Engineer: An isoleucine on a helix of the target, the archaeal protein NusA, lies against several side chains of a 73-residue minibinder. These are the sequences.

Target: MPDIRLTEEEIRYATLFESITGVTPIDVVIDPEYSRIIYVVQKNQAAIAVGRGGSNVKMLRQIVGKDVEIVESGDSPEELIKNSLYPAKVIMVKVTKAPSGAKVAITTVAPEDKGVAIGKNGRNIARAKLLARRYYDIEKIILA

Starting binder: SRRAFRRMLRRITRIVTRIYLHRVRRELRIMVAAGGTPGARRRFARDARRILRDFRELMRSGVLEKQARDFLA

The two are predicted to dock like this:
């Protein structure tokens, strides 16, 4: 499922991110429903991008006027979904097909982390759904 | 200045290029995950060509140059 052409706004946000963090993003996702920009970075680059004490993210939020979230890319749908649900502790992700042919990810989180996995107003699970659909064409995530 | 503009344009170009390369790599991963069937290979070929066409059109459009100027203003 191909993405729409990069917009001028996405380019501006990506450029700003790289300027502040020193990390080149591999994708920029504008999520108006939750008033946030989700930056996808290569594995092992999220801490660098966040900066000491979250200093980079604080500066980005001030400049863009929206929430800023950073998610590490994964080499598999399972890894991406785990990273997208951070900071919830994900025990297992299993990707399967429904009878319709649609891909579904069955995701088990630590019981004490179910609230964190969902997030305020569903914002954290919505992030995982958005990225799983974007990168792996997964229609649904079921928290077990 | 001209040097600052060229540096900013190179930075923006690198960032955009990396994002588009990642999009092609994502389509390749999708094709492999689908088992590399003839249908999955055809979808990959179609979608990768579209991504690369969009990239080339963006590079020719002058948008990155405008972005570089705006960022420095």
């Amino acid at each position: 499922m191909p993405d729409i052409r990069l917009t001028e706004e996405e380019i501006r946000y990506a450029t700003l991110f790289e300027s502040i963090t020193g990390v080149t993003p591999i994708d920029v996702v504008i999520d108006p429903e939750y008033s946030r920009i989700i930056y996808v970075v290569q594995k092992n680059q999220a801490a660098i991008a966040v900066g000491r004490g979250g200093s980079n993210v604080k500066m980005l939020r001030q400049i863009v006027g929206k929430d800023v979230e950073i998610v590490e890319s994964g080499d598999s749908p399972e890894e991406l979904i785990k990273n997208s649900l951070y900071p919830a502790k994900v025990i297992m992700v299993k990707v399967t097909k429904a009878p319709s042919g649609a891909k579904v990810a069955i995701t088990t989180v630590a019981p004490e982390d179910k609230g964190v996995a969902i997030g305020k107003n569903g914002r954290n699970i919505a992030r995982a759904k958005l990225l799983a659909r974007r990168y792996y064409d997964i229609e649904k995530i079921i928290l077990a | 200045s001209r040097r600052a503009f060229r540096r900013m344009l190179r930075r923006i170009t690198r960032i955009v290029t990396r994002i588009y390369l990642h999009r092609v790599r994502r389509e390749l991963r999708i094709m492999v995950a689908a088992g590399g069937t003839p249908g999955a290979r055809r979808r990959f070929a179609r979608d990768a060509r579209r991504i690369l066409r969009d990239f080339r059109e963006l590079m020719r459009s002058g948008v990155l140059e405008k972005q570089a100027r705006d960022f420095l203003a």

Analyst: That is the target's Ile11. All structures and binding changes here are computed, not measured. Each candidate mutates the parent, the best binder so far.

Engineer: What happens with p.Val16Phe, p.His22Thr and p.Gln67Lys?

Analyst: Predicted affinity falls sharply, and no reliable complex emerges. In the parent, binder Val16 and Gln67 both touch target Ile11, while His22 meets target Ile26. Bulk or charge beside Ile11 may fit poorly, but the three effects are inseparable.

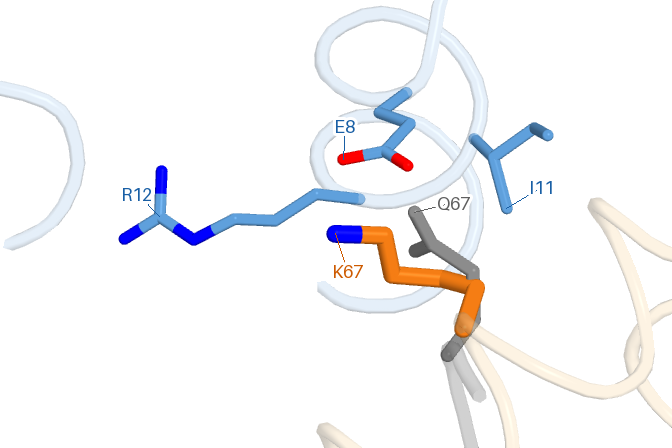
Mutation p.Gln67Lys near target Glu8, Ile11 and Arg12, with the old side chain gray, the new orange and the target blue. In every panel, a dashed line is a polar contact in that particular model; the description keeps to bonds found in a majority of the models.

Engineer: And p.Arg11Asn, p.Arg18Leu and p.Glu27Phe?

Analyst: They are predicted to be tolerated. Binder Asn11 replaces a salt bridge to target Glu18 with a hydrogen bond, and Leu18 loses the bond to target Gln42. Phe27 reaches target Ile4, perhaps compensating. The parent stays.

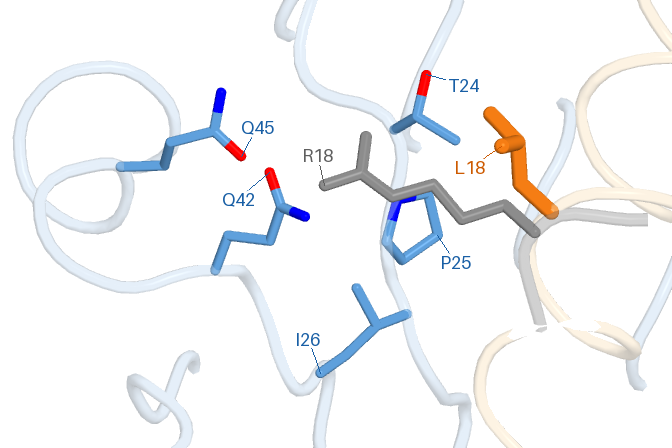
Mutation p.Arg18Leu near target Thr24, Ile26 and Gln42.

Engineer: What about p.Arg14Lys, p.Arg29Gly and p.Arg50Lys?

Analyst: Predicted affinity holds steady. Binder position 14 gives up its salt bridge to target Glu18, Lys50 settles against target Ile4, and position 29 has little contact to lose. None is kept.

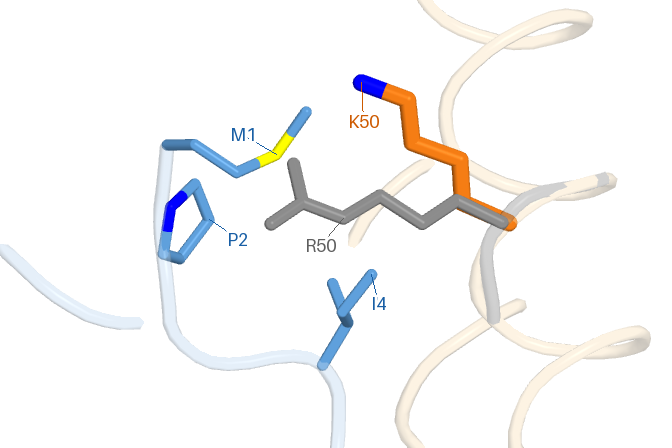
Mutation p.Arg50Lys near target Pro2 and Ile4.

Engineer: Take p.Ile30Met, p.Asp47Pro and p.Leu58Ala.

Analyst: These are predicted to diminish binding. Binder Met30 gains target Tyr136 and Asp137, but Ala58 and Leu64 both lose target Ile11. That thinner hydrophobic cover, or proline straining the second helix, could be responsible.

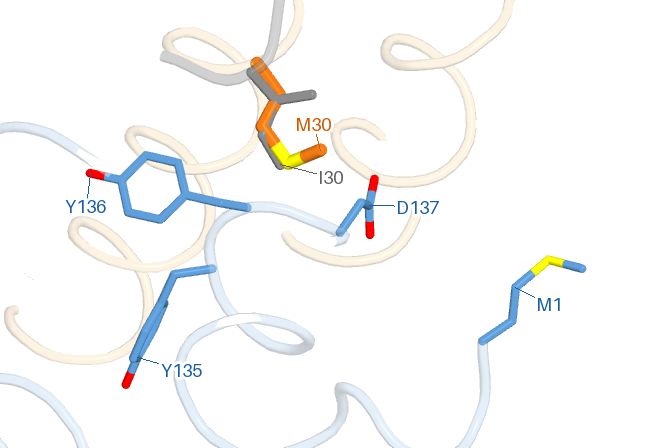
Mutation p.Ile30Met near target Tyr135, Tyr136 and Asp137.

Engineer: How do p.Ile19Leu, p.Ala33Phe and p.Gln67Ile fare?

Analyst: They are predicted to boost binding, and this candidate becomes the parent. Binder Leu19 keeps target Leu6 and Ile26 and adds Asp27. Where alanine had no lasting contact, Phe33 nestles among target Pro77, Val95, Lys103, Tyr136 and Ile138. Ile67 trades a backbone hydrogen bond for packing along target Glu8, Ile11 and Arg12. More buried nonpolar surface is a plausible shared cause.

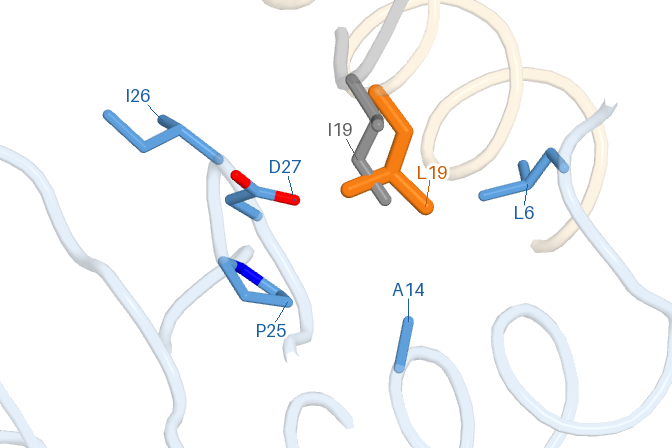
Mutation p.Ile19Leu near target Leu6, Ile26 and Asp27.

Engineer: What of p.Ile15Trp, p.Arg53Ser and p.Leu58Ile?

Analyst: Predicted binding is essentially unchanged, so the parent stands. Binder Trp15 leaves target Thr15 and Glu18 for Leu6, Ile11 and Val28, and bonds to the Pro25 backbone, but binder Leu19 loses target Ile26. Ile58 shifts from target Ile11 to Leu6, and position 53 stays clear of the interface.

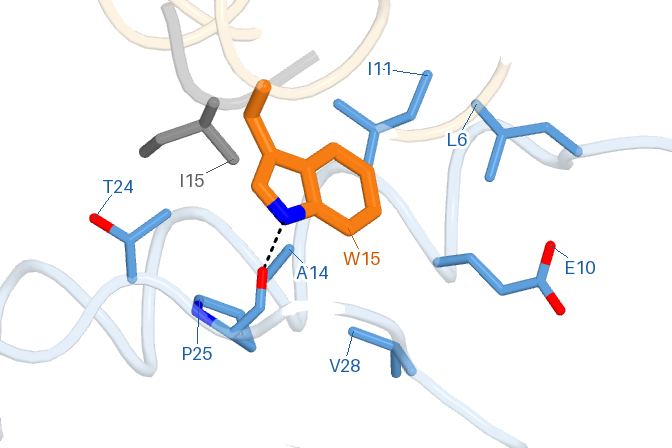
Mutation p.Ile15Trp near target Leu6, Ile11, Pro25 and Val28.

Engineer: Consider p.Leu19Phe, p.Leu64Val and p.Phe71Trp.

Analyst: That set is predicted to be damaging. Binder Phe19 and Trp71 touch more of the target, yet the shorter Val64 loses target Ile11, and binder Arg26 loses its salt bridge to target Asp27. Extra contacts need not mean a better fit.

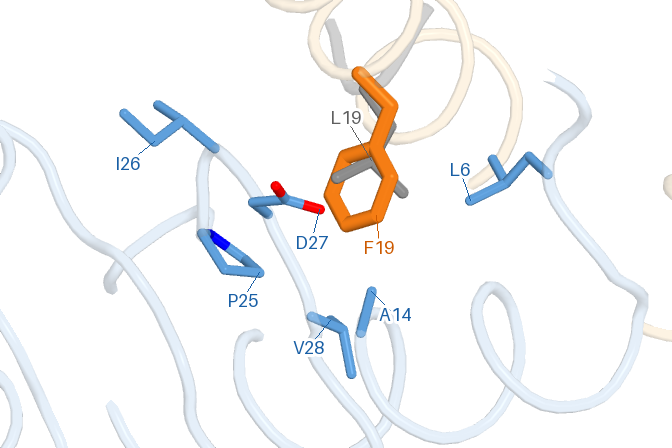
Mutation p.Leu19Phe near target Leu6, Ala14, Ile26 and Val28.

Engineer: And p.Arg11Tyr, p.Ile15Leu and p.Leu58Trp?

Analyst: Predicted affinity falls. Binder Tyr11 hydrogen-bonds to target Glu18 but cannot pair with its charge, and Leu15 stops touching it. Trp58 spreads across target Leu6 through Glu8 while binder Leu19 slips off target Ile26 and Asp27, suggesting that the ring displaces the binder.

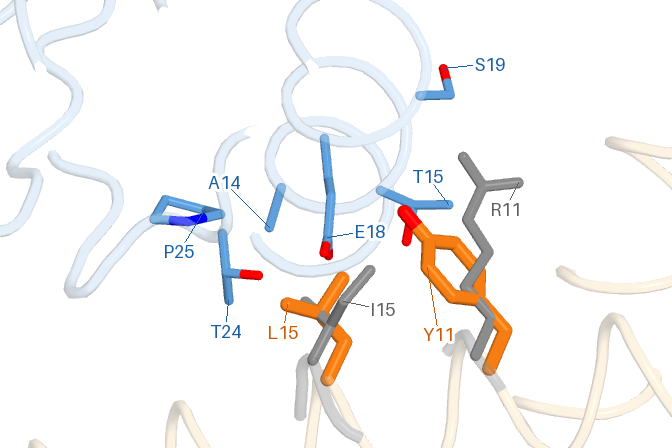
Mutations p.Ile15Leu and p.Arg11Tyr near target Ala14, Thr15 and Glu18.

Engineer: What do p.Ile30Leu, p.Asp47Trp and p.Phe71Trp do?

Analyst: They are predicted to be tolerated, and are not kept. Binder Leu30 holds target Tyr136 but loses Tyr135, Trp47 meets target Ile4, and Trp71 again adds target Ser19. So Trp71 alone probably does not explain the earlier decline.

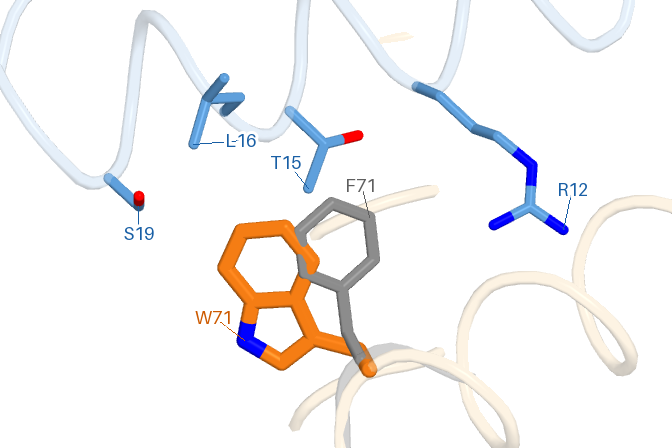
Mutation p.Phe71Trp near target Thr15, Leu16 and Ser19.

Engineer: How about p.Ile15Pro, p.Arg50Ser and p.Asp70Trp?

Analyst: They are predicted to diminish binding greatly. Binder Pro15 retains only target Ala14 and probably distorts the first helix, where Arg11 loses its bonds to target Glu18 and Ser19. Trp70 also forfeits a salt bridge to target Arg12, while position 50 remains marginal.

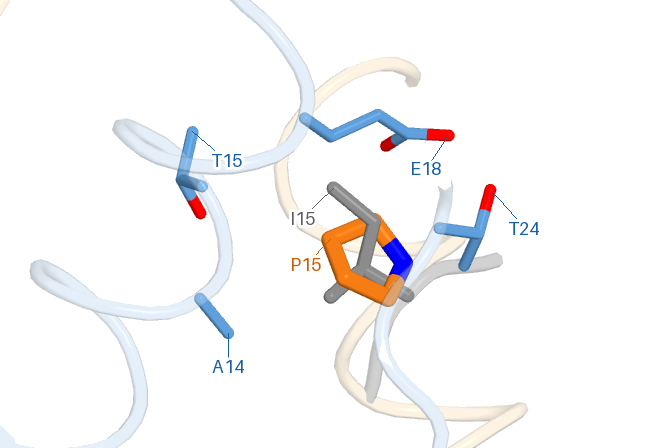
Mutation p.Ile15Pro near target Ala14, Thr15 and Glu18.

Engineer: Now p.Ile15Tyr, p.Phe33Trp and p.Arg50Ile.

Analyst: Predicted affinity drops steeply. Binder Tyr15 hydrogen-bonds to target Thr15 but loses Glu18. Trp33 loses target Val95, Lys103 and Ile138, and Ile50 gains target Ile4. The new rings may seat badly, though size alone is no explanation at position 15, which accommodates tryptophan.

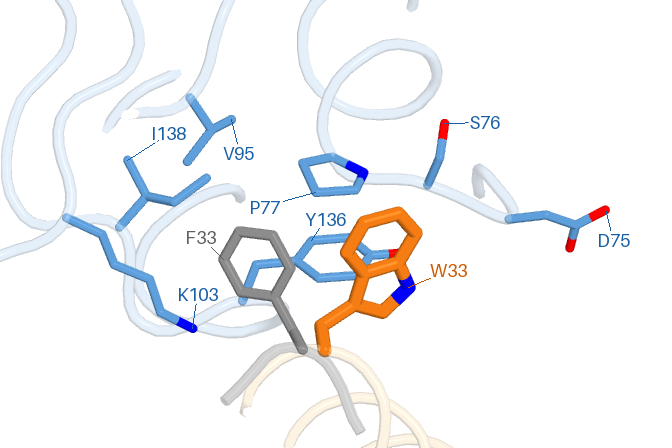
Mutation p.Phe33Trp near target Pro77, Val95, Tyr136 and Ile138.

Engineer: What comes of p.Tyr20Ala, p.Glu27Phe and p.Asp54Asn?

Analyst: The trio is predicted to be advantageous and becomes the parent. Binder Tyr20 gives up its hydrogen bond to the backbone of target Leu6, and Asn54 makes one, its amide being a donor that aspartate lacks. Phe27 covers target Ile4. Since Phe27 also appears in a neutral candidate, the gain may depend on the combination.

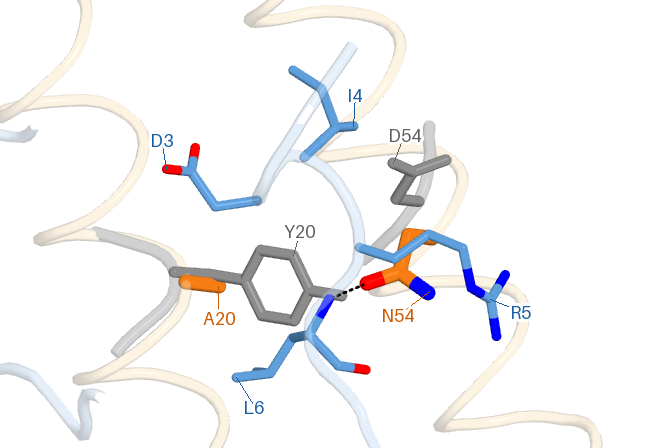
Mutations p.Asp54Asn and p.Tyr20Ala near target Ile4, Arg5 and Leu6.

Engineer: And p.Arg18Thr, p.Arg23Asp and p.Arg26Tyr?

Analyst: They are predicted to be severely damaging, leaving no trustworthy pose. In the parent, binder Arg23 and Arg26 between them form salt bridges to target Asp3, Glu10 and Asp27, and Arg18 bonds to target Gln42. Removing that network and adding aspartate to an acidic patch likely explains it.

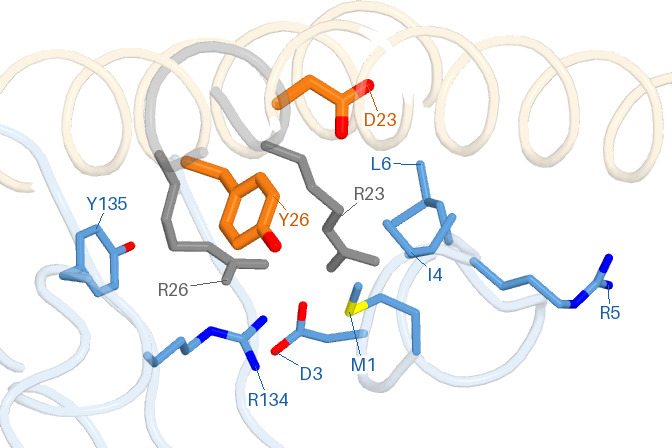
Mutations p.Arg23Asp and p.Arg26Tyr, overlaid on the parent's pose, near target Asp3, Arg5 and Arg134.

Engineer: What about p.Arg29Glu, p.Arg50Gln and p.Asp70Ala?

Analyst: Predicted affinity hardly moves, and the parent remains. Binder Glu29 only grazes target Tyr136, where arginine packed, and Gln50 meets target Ile4. Ala70 drops the salt bridge to target Arg12, which therefore looks dispensable.

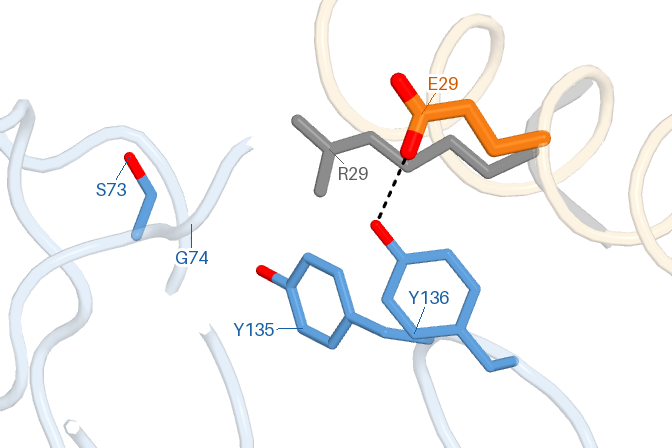
Mutation p.Arg29Glu near target Tyr135 and Tyr136.

Engineer: Take p.Ala34Gly, p.Arg50Glu and p.Leu58Gln.

Analyst: These are predicted to diminish binding markedly, although binder Glu50 gains a salt bridge to target Arg5. Gln58 swaps packing on target Leu6 for a backbone hydrogen bond, putting a polar group beside target Ile11. That may be costly, and Gly34 may loosen the first helix.

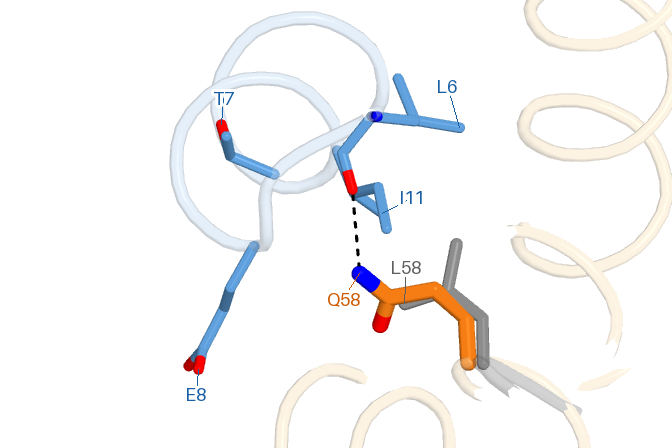
Mutation p.Leu58Gln near target Leu6 and Ile11.

Engineer: How do p.Phe27Ala, p.Asn54Ser and p.Ile67Val compare?

Analyst: They are predicted to be tolerated, without replacing the parent. Binder Ala27 releases target Ile4, Ser54 loses the bond to target Leu6, and Val67 still covers target Ile11 and Arg12. The contacts do not explain why these losses cost so little.

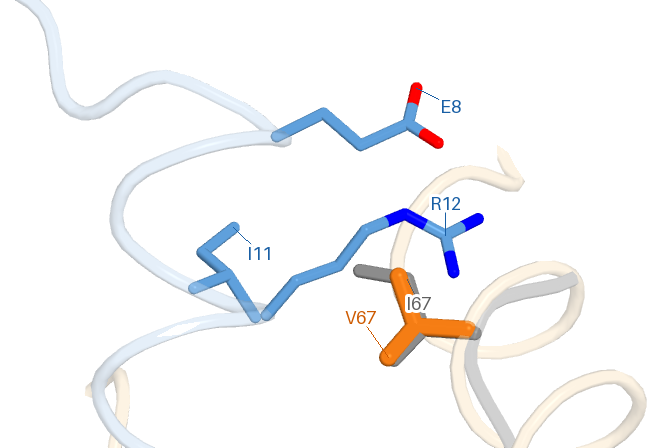
Mutation p.Ile67Val near target Glu8, Ile11 and Arg12.

Engineer: And p.Val16Leu, p.Arg23Tyr and p.Ile30Tyr?

Analyst: Predicted affinity falls. Binder Leu16 still touches target Ile11, and Tyr30 bonds to the target's Arg134 backbone. Tyr23 lies against target Ile4 and Leu6 but loses the salt bridges to Glu10 and Asp27, again suggesting that this spot favors a positive charge.

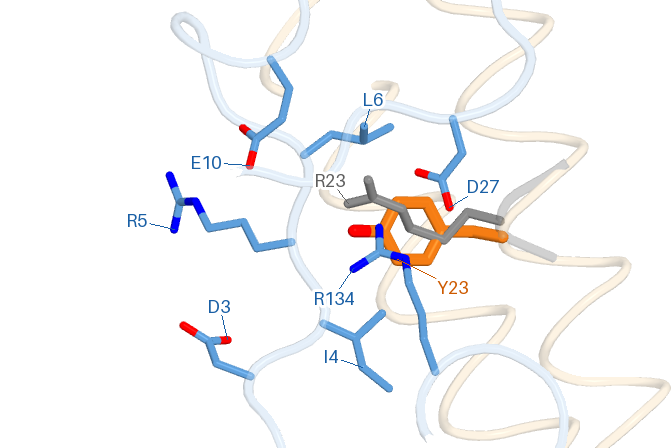
Mutation p.Arg23Tyr near target Leu6, Glu10 and Asp27.

Engineer: What happens with p.Phe33Asp, p.Arg50Glu and p.Asn54Ser?

Analyst: Predicted binding stays about level, so none is kept. Binder Asp33 gives up nearly all of the phenylalanine's packing, while Glu50 pairs with target Arg5 and Ser54 bonds to the target's Leu6 backbone. Either these compensate, or Phe33 matters less than its contacts imply.

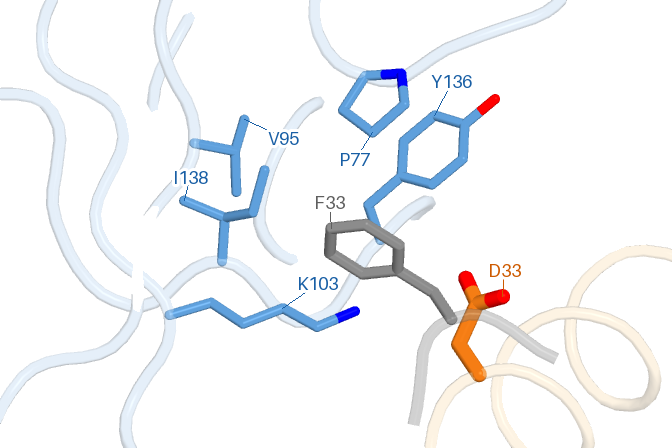
Mutation p.Phe33Asp near target Pro77, Lys103 and Tyr136.

Engineer: Which design is best overall?

Analyst: The current parent, predicted to bind far better than the start. It carries p.Ile19Leu, p.Tyr20Ala, p.Glu27Phe, p.Ala33Phe, p.Asp54Asn and p.Gln67Ile.

Final binder: SRRAFRRMLRRITRIVTRLALHRVRRFLRIMVFAGGTPGARRRFARDARRILRNFRELMRSGVLEKIARDFLA

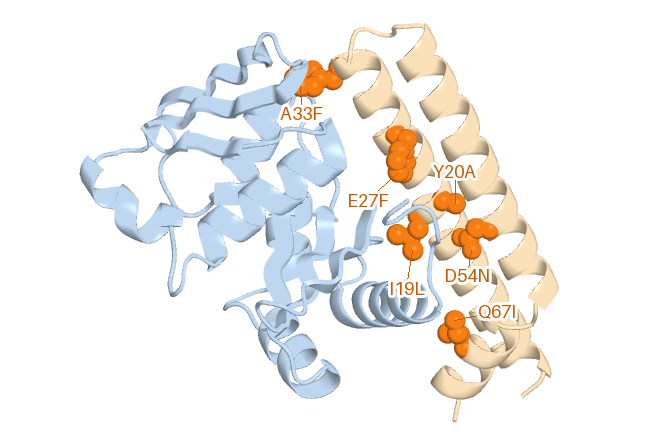
The final complex, target pale blue and binder pale orange, with side chains that differ from the start as orange spheres.

Engineer: So what does this target want?

Analyst: Mutations come in groups, so individual roles are inferred. The predictions favor aliphatic cover over target Leu6 and Ile11, from binder Val16, Leu19, Leu58, Leu64 and Ile67, with Ile15 against target Ala14 and Thr15. They favor arginine at binder 23, and probably 26, facing target Asp3, Glu10 and Asp27.

Binder Phe27, Phe33 and the hydrogen-bond donor Asn54 suit their surroundings but appear replaceable, and positions 29 and 50 are permissive. The predictions discourage proline within helices, losing the charge at 23, enlarging 16, shortening 64, and small, polar or very bulky side chains at 58.